Researcher: The target is a KATNIP domain-containing protein from Neoptera, possibly just one domain of it: MLDLEIVPERSLGCDAWEFVLGMHFSQSVAIIQSQVGTIRGVQVLYSDQNPLSVDLVINMPQDGIRLIFDPVAQRLKVIEIYNMKLVKLRYR

The starting antibody Fv, numbered sequentially along each chain, is: VH: EVQLVESGGGLVQPGGSLRLSCAASGFSFGPAMIHWVRQAPGKGLEWVASIWILVDERYYADSVKGRFTISADTSKNTAYLQMNSLRAEDTAVYYCARDRDGIVNLFYWYFHYWGQGTLVTVSS VL: DIQMTQSPSSLSASVGDRVTITCRASQSIGNGFAWYQQKPGKAPKLLIYSASTLASGVPSRFSGSRSGTDFTLTISSLQPEDFATYYCQQSYDNSPTFGQGTKVEIK

This is the structural model for those sequences.
């Protein structure tokens, strides 16, 4: 189970890494791939029909976390924690 | 309709080179991950290489590292497998493949769509 | 490399039979596992992914299960179109490997 710190309106992460609002999609992927022993089952969701108008999403269903990116700029705009039972959260 | 069409197979001598193409249609190519899987005549399946086009990340089986290069051209909706220093054991039908619509799994790769395959024969 | 060992290598069965095929992984792979069907001269077709999830359009007579590192494909009532070769695949890491195949033949 991930043990993460919420920095409101800015980031979600730990001492080793964090997802920061405005972060590029490729940076977020690199973080996830560096954590292969800890973060698994990761899916990238996109639209085959409307790839530039439907958000890019990194879904982490084992952790109850969703990273939502603008599909044109590919920058992180929303960090969604949709199942708080799957992740340990610390608020700062 | 999702289509993957392989081409470029043929007869080549050992040590030779060949480039395979996988022409894609019916889905968004730019975000996709494309795989090459081969099957020697009368034998089982062997994964060869993969490319995640969106971030240009490339993966190779140990049996082909240093000899094969996977690439993609988004302006042509086509993935390529450049095969150099070919050996008799590279003789196979080469398939390109893709996971489900609208998804890339970063781990757990599954081959939901397959092309028809292209035959590569490496023989003197 | 993660080795996938299928059993049996071939079997003969009649229409209506219940058929089971097994595949053993050389290490723990969780549910990172799939089954494929291949008919002569055709590309493989995905039947089951994540060990037990039926792929779209696959008949409900196909099912998959896991017990530790042992994976089972079951066809509850064999149909004429099910005579084919079946392959298992581990999907645990970014180096997928396949079993050697199981040929299902008409008795």
């Amino acid at each position: 189970m991930l043990d993460l710190e919420i920095v409101p309106e800015r980031s979600l992460g730990c001492d080793a890494w964090e997802f920061v609002l405005g972060m590029h999609f490729s940076q977020s992927v690199a973080i996830i791939q560096s954590q292969v022993g800890t973060i698994r089952g990761v899916q990238v969701l996109y639209s085959d029909q409307n790839p530039l108008s439907v958000d890019l999403v990194i879904n982490m269903p084992q952790d109850g976390i969703r990273l939502i990116f603008d599909p044109v700029a590919q920058r992180l705009k929303v960090i969604e924690i949709y199942n708080m039972k799957l992740v340990k959260l610390r608020y700062r | 309709e999702v289509q993957l069409v392989e081409s470029g197979g043929g007869l080549v001598q050992p040590g030779g080179s060949l480039r395979l193409s996988c022409a894609a249609s019916g889905f968004s190519f730019g975000p996709a991950m494309i795989h090459w899987v081969r099957q020697a005549p009368g034998k089982g399946l062997e994964w060869v290489a993969s490319i995640w086009i969106l971030v240009d990340e490339r993966y190779y089986a140990d049996s082909v590292k240093g000899r094969f290069t996977i690439s993609a051209d988004t302006s042509k909706n086509t993935a390529y497998l450049q095969m150099n220093s070919l050996r008799a054991e590279d003789t196979a039908v080469y398939y390109c493949a893709r996971d489900r619509d609208g998804i890339v799994n970063l781990f757990y790769w599954y081959f939901h769509y397959w092309g028809q395959g292209t035959l590569v024969t490496v023989s003197s | 490399d993660i080795q996938m060992t299928q059993s049996p290598s071939s079997l003969s069965a009649s229409v209506g039979d219940r058929v089971t095929i097994t595949c053993r992984a050389s290490q723990s792979i969780g549910n990172g596992f799939a089954w494929y069907q291949q008919k002569p001269g055709k590309a493989p077709k995905l039947l089951i992914y994540s060990a037990s999830t039926l792929a779209s359009g696959v008949p409900s007579r196909f099912s998959g299960s896991r017990s530790g590192t042992d994976f089972t494909l079951t066809i509850s009532s064999l149909q004429p179109e099910d005579f084919a070769t079946y392959y298992c695949q581990q999907s645990y890491d970014n180096s997928p490997t396949f079993g050697q195949g199981t040929k299902v033949e008409i008795k």

Modeller: All structures and outcomes here are computed, with each verdict resting on a predicted interface and none on an experiment.

Researcher: What happens with heavy L106Y, in CDR-H3?

Modeller: The modelled interface deteriorates sharply. In the starting design, heavy L106 lies against target V42 and also forms a backbone-to-backbone hydrogen bond with it. With tyrosine, the antibody has no reliably predicted placement, so there are no new contacts to interpret. A larger, hydroxyl-bearing ring may fit poorly where the two backbones come so close. The starting design remains the incumbent.

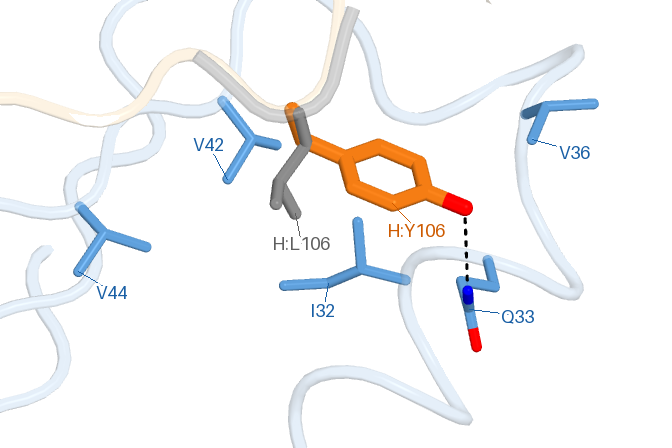
Heavy L106Y near target I32, Q33, V36, V42 and V44, with the old side chain gray, the new one orange and the target's residues blue. Each close-up shows one of several predicted models, with close polar atoms joined by dashes; only those that persist from model to model count as bonds in the text.

Researcher: And heavy L106S/F107I?

Modeller: Predicted binding is far weaker, and again the binding arrangement is uncertain. Leucine's neighbour, heavy F107, normally rests against target V36, R40 and V42. Serine and isoleucine together take away much of the nonpolar surface covering that patch, which could explain the loss, although I can't apportion it between them. Both are discarded.

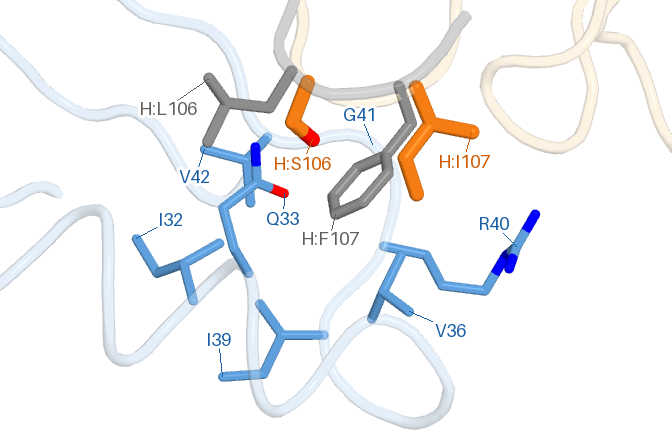
Heavy L106S/F107I beside target I32, V36, R40 and V42.

Researcher: Over in CDR-H1, how does heavy S28A fare?

Modeller: This variant is superior by the score and becomes the incumbent. Alanine touches target Y46, D48 and P51 just as serine does, and the backbone hydrogen bond to D48 survives. Since the contacts are the same, they don't explain the gain. Possibly a methyl group sits more comfortably than a hydroxyl beside the tyrosine and proline rings.

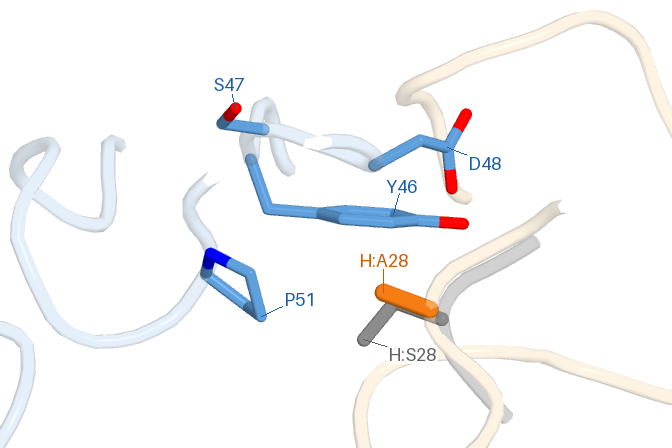
Heavy S28A with target Y46, S47, D48 and P51.

Researcher: With that alanine in place, what does heavy A32G/F107Y do?

Modeller: The pair is expected to reduce affinity, so it is dropped. Heavy position 32 only grazes target Y46 as either residue. In the incumbent, heavy F107 reaches target I32, V36, R40 and V42, whereas tyrosine keeps just V36 and R40. Elsewhere, heavy V104 gains contact with target Y46, but heavy A28 loses its contacts with Y46 and D48, hydrogen bond included. Glycine might loosen CDR-H1, or the new hydroxyl might suit a largely nonpolar patch badly; this variant can't distinguish the two.

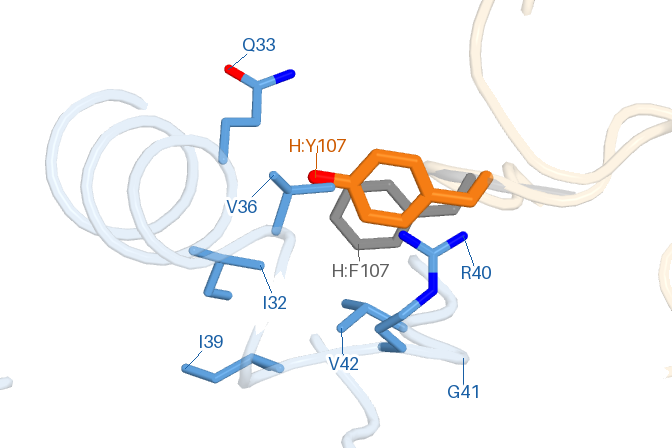
Heavy F107Y with target I32, V36, R40 and V42.

Researcher: What about heavy I103M/F107M?

Modeller: Predicted binding is essentially unchanged, and the incumbent stays. Methionine at heavy 103 lies along target strand residues Q43 and L45, as isoleucine does. At heavy 107, it holds V36 and R40 while giving up I32 and V42. Tyrosine loses those same two contacts, so their loss alone seems insufficient to explain the previous result. Flexible nonpolar side chains appear acceptable here, at least as a pair.

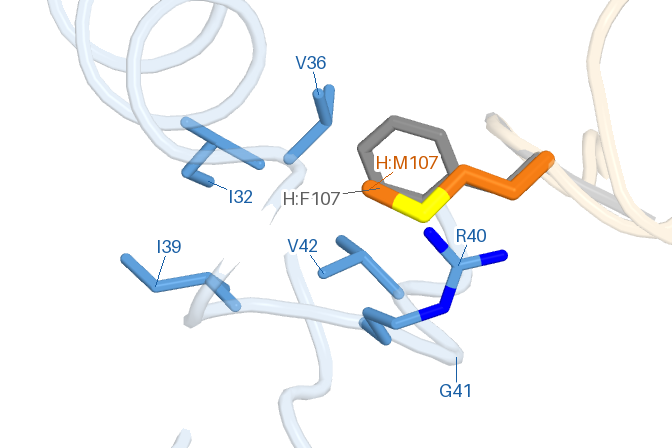
Heavy F107M with target I32, V36, R40 and V42.

Researcher: Heavy V104I adds a single carbon in CDR-H3. What is the result?

Modeller: It is inferior by the score, and valine is retained. Both residues make a backbone-to-backbone hydrogen bond with target V44. Isoleucine also reaches target Y46, while heavy A28 loses contact with that ring. The extra bulk may disturb how Y46 sits between the two antibody loops, though that is a tentative reading. An added contact need not make a better interface.

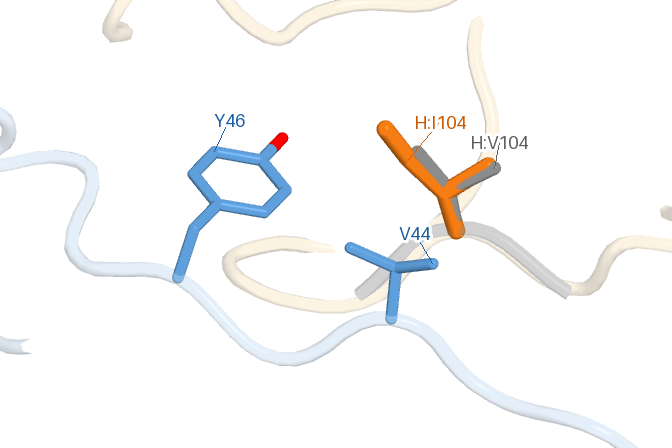
Heavy V104I beside target V44 and Y46.

Researcher: How about heavy E57Q, in CDR-H2?

Modeller: The modelled interface improves, and Q57 joins A28 in the incumbent. Glutamate and glutamine each hydrogen-bond to Q33, on the target's helix, so no new contact accounts for it. My inference is that a neutral amide suits this neutral partner: it can both donate and accept hydrogen bonds, and it costs less than a carboxylate to shield from water.

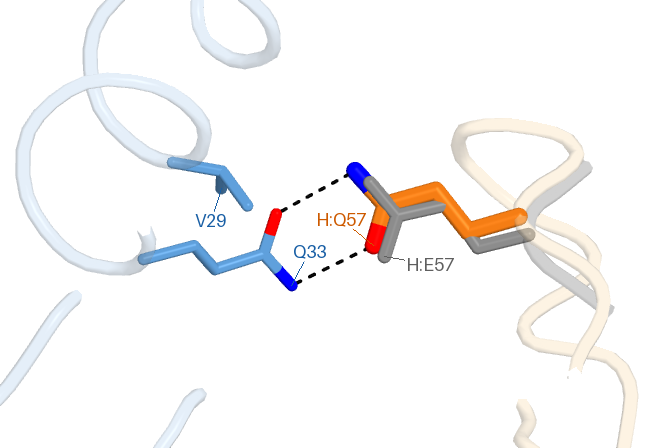
Heavy E57Q near target V29 and Q33.

Researcher: In the same loop, what comes of heavy L54I?

Modeller: The variant is about level by the score and isn't adopted. Leucine contacts target F25 and L56, while isoleucine contacts F25 and Q74. Either offers a similarly sized hydrocarbon to the phenylalanine ring, which may matter more than which secondary neighbour it reaches.

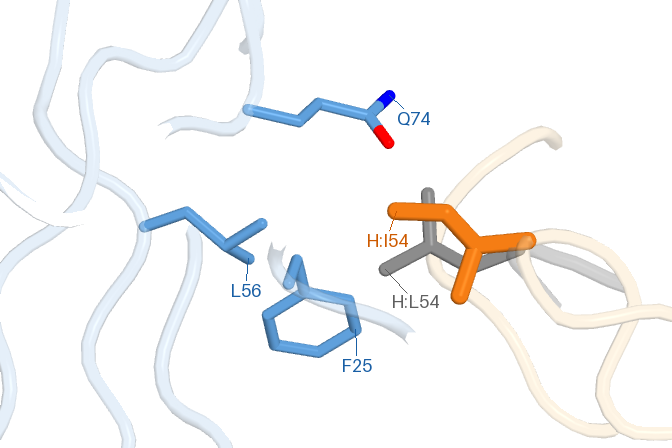
Heavy L54I with target F25, L56 and Q74.

Researcher: Heavy Y59G removes a whole side chain from CDR-H2. What follows?

Modeller: Little change in affinity is expected. In the incumbent, heavy Y59 hydrogen-bonds to target Q33, and glycine makes no lasting contact with the target. That bond therefore seems dispensable, perhaps because heavy Q57 already provides Q33 with a partner. With nothing gained, the tyrosine stays.

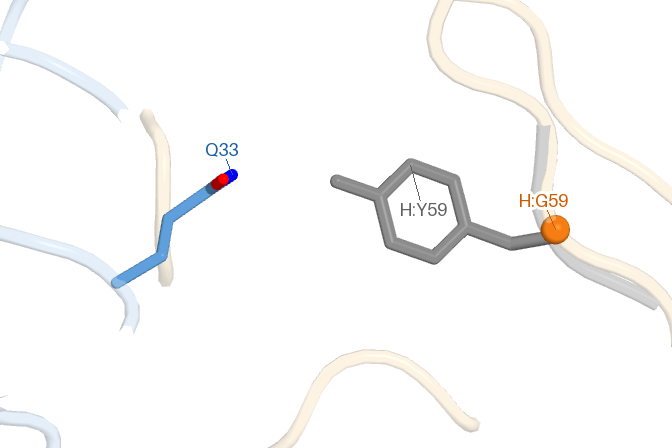
Heavy Y59G near target Q33.

Researcher: Back in CDR-H3, what is the effect of heavy D99N/R100Q?

Modeller: Predicted binding is stronger, and both substitutions enter the incumbent. Heavy D99 has no consistent target contact, but asparagine hydrogen-bonds to target Y46, while heavy R98 gives up its own bond to that residue. Heavy position 100 stays peripheral, brushing target Q43 as arginine and Y46 as glutamine. Two opposite charges become neutral amides, leaving the net charge the same. Asparagine may be a better partner for Y46, but neither substitution is tested alone, so the credit belongs to the pair.

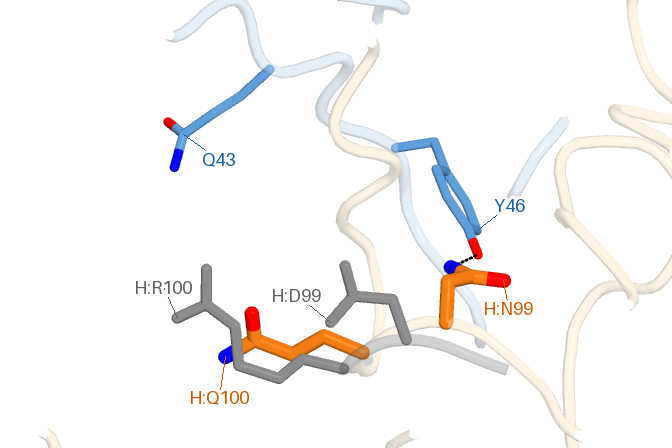
Heavy D99N/R100Q with target Q43 and Y46.

Researcher: And heavy Y108F on that background?

Modeller: The modelled interface holds steady, so the incumbent is kept. Tyrosine lies against target G41 and hydrogen-bonds to R40. Phenylalanine preserves the G41 contact and loses the bond. The hydroxyl apparently contributes little, as can happen when water is able to take over a hydrogen bond.

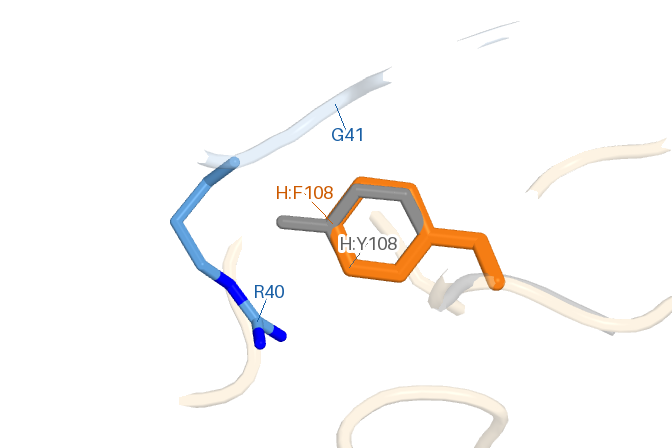
Heavy Y108F beside target R40 and G41.

Researcher: What does heavy L54W/G102M give?

Modeller: It is far inferior by the score and is set aside. Tryptophan at heavy 54 keeps target F25 and L56 and adds Q74, but neighbouring heavy V55 loses both F25 and S26. In CDR-H3, heavy G102 has backbone hydrogen bonds to target Y46 and D48; methionine keeps the first and merely leans against D48. Heavy L106 gains target V44, and heavy A28 loses P51. This pattern suggests that added bulk shifts the loops out of their fit, though either substitution, or both, could be responsible.

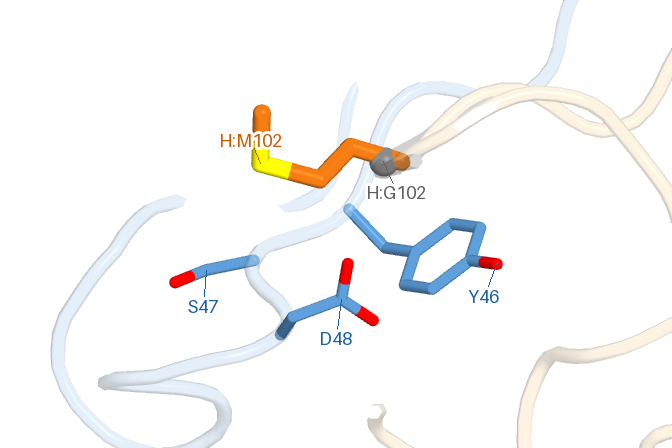
Heavy G102M with target Y46, S47 and D48.

Researcher: How does heavy F27Y/F107L compare?

Modeller: Predicted binding is comparable to the incumbent's, and neither substitution is carried forward. In CDR-H1, heavy F27 only skims target D48, whereas tyrosine makes fuller contact. Heavy G26 gains a backbone hydrogen bond to target Q49, heavy P31 reaches P51, and the bond from heavy A28 to D48 now runs between the two backbones. Leucine at heavy 107, like methionine, retains target V36 and R40 but loses I32 and V42. Gains in one loop might offset losses in the other, or both might be minor.

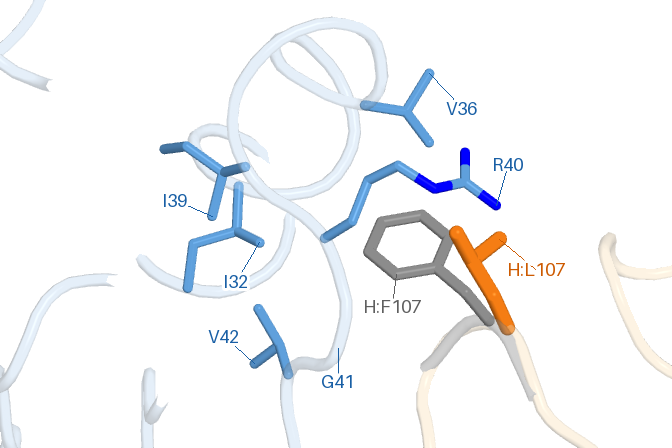
Heavy F107L with target I32, V36, R40 and V42.

Researcher: What about heavy L54I now that the incumbent carries N99 and Q100?

Modeller: Once more, no real shift in affinity is expected, and leucine stays. Isoleucine again keeps target F25 and trades L56 for Q74. Seeing this on two backgrounds supports the idea that either branched side chain serves here.

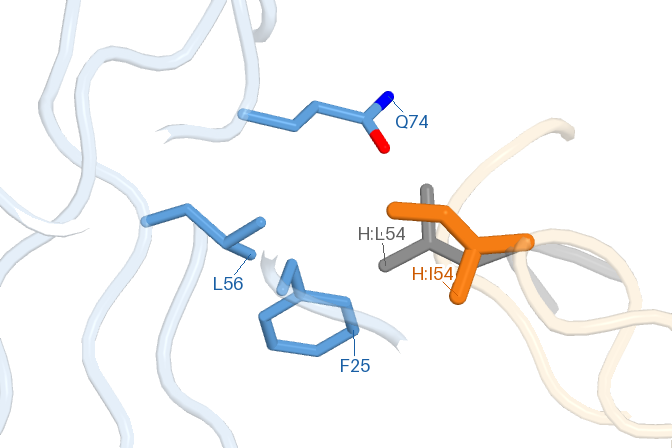
Heavy L54I among target F25, L56 and Q74.

Researcher: And heavy G102W?

Modeller: The modelled interface deteriorates, so glycine is retained. Tryptophan keeps the backbone hydrogen bonds to target Y46 and D48 and spreads across S47, D48 and Q49. Heavy R98 also regains its bond to Y46, and heavy L106 reaches target V44. These added contacts don't explain a loss. A large nonpolar group may be a poor match for this polar target loop, or CDR-H3 may need glycine's conformational freedom. Either idea also fits the variant containing G102M.

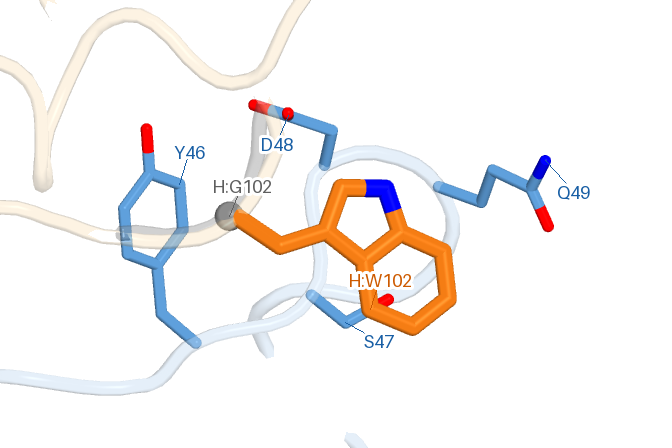
Heavy G102W with target Y46, S47, D48 and Q49.

Researcher: Which design comes out best overall?

Modeller: The one with heavy S28A/E57Q/D99N/R100Q and an unaltered light chain. It is far superior to the start by the score, and its interface is confidently predicted. Its sequence is: VH: EVQLVESGGGLVQPGGSLRLSCAASGFAFGPAMIHWVRQAPGKGLEWVASIWILVDQRYYADSVKGRFTISADTSKNTAYLQMNSLRAEDTAVYYCARNQDGIVNLFYWYFHYWGQGTLVTVSS VL: DIQMTQSPSSLSASVGDRVTITCRASQSIGNGFAWYQQKPGKAPKLLIYSASTLASGVPSRFSGSRSGTDFTLTISSLQPEDFATYYCQQSYDNSPTFGQGTKVEIK

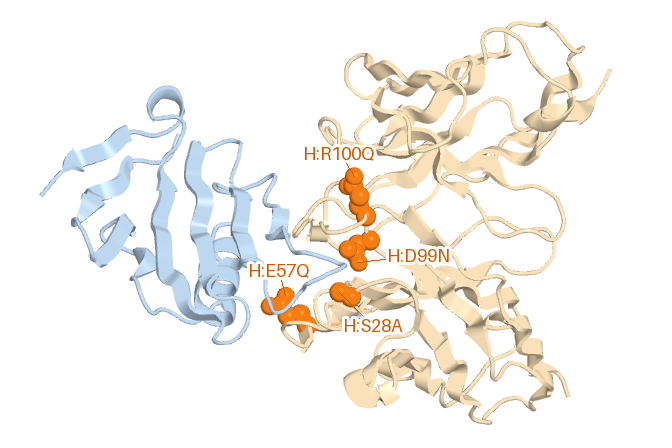
The whole final complex, with the target pale blue, the binder pale orange and the side chains that differ from the start shown as orange spheres.

Researcher: So what does this target want from a binder?

Modeller: The predictions favor a CDR-H3 that runs along the target's strand, with heavy G102, V104 and L106 pairing backbone to backbone with target Y46, V44 and V42. They prefer glycine, valine and leucine, respectively, at those heavy positions. Heavy 103 and 107 seem more forgiving, with nonpolar side chains covering target Q43 and L45 in the first case, and V36 and R40 in the second.

Around target Y46, D48 and P51, they favor a small alanine at heavy 28 and the neutral heavy N99/Q100 pair. At the helix, they favor glutamine at heavy 57 facing target Q33, and leucine or isoleucine at heavy 54 against F25. Heavy W52 and V55 also cover that helix, heavy P31 meets target Y46, heavy R98 forms a salt bridge with D48, and light Y92 contacts R40, but none of these is substituted, so their importance is untested. The hydrogen bonds from heavy Y59 and Y108 each appear optional.

What the predictions discourage is extra bulk at heavy 102, 104 and 106, even when it adds contacts, along with shrinking heavy 106 and 107 together. The favored changes are modest ones that preserve the backbone pairing and adjust polarity and charge around it.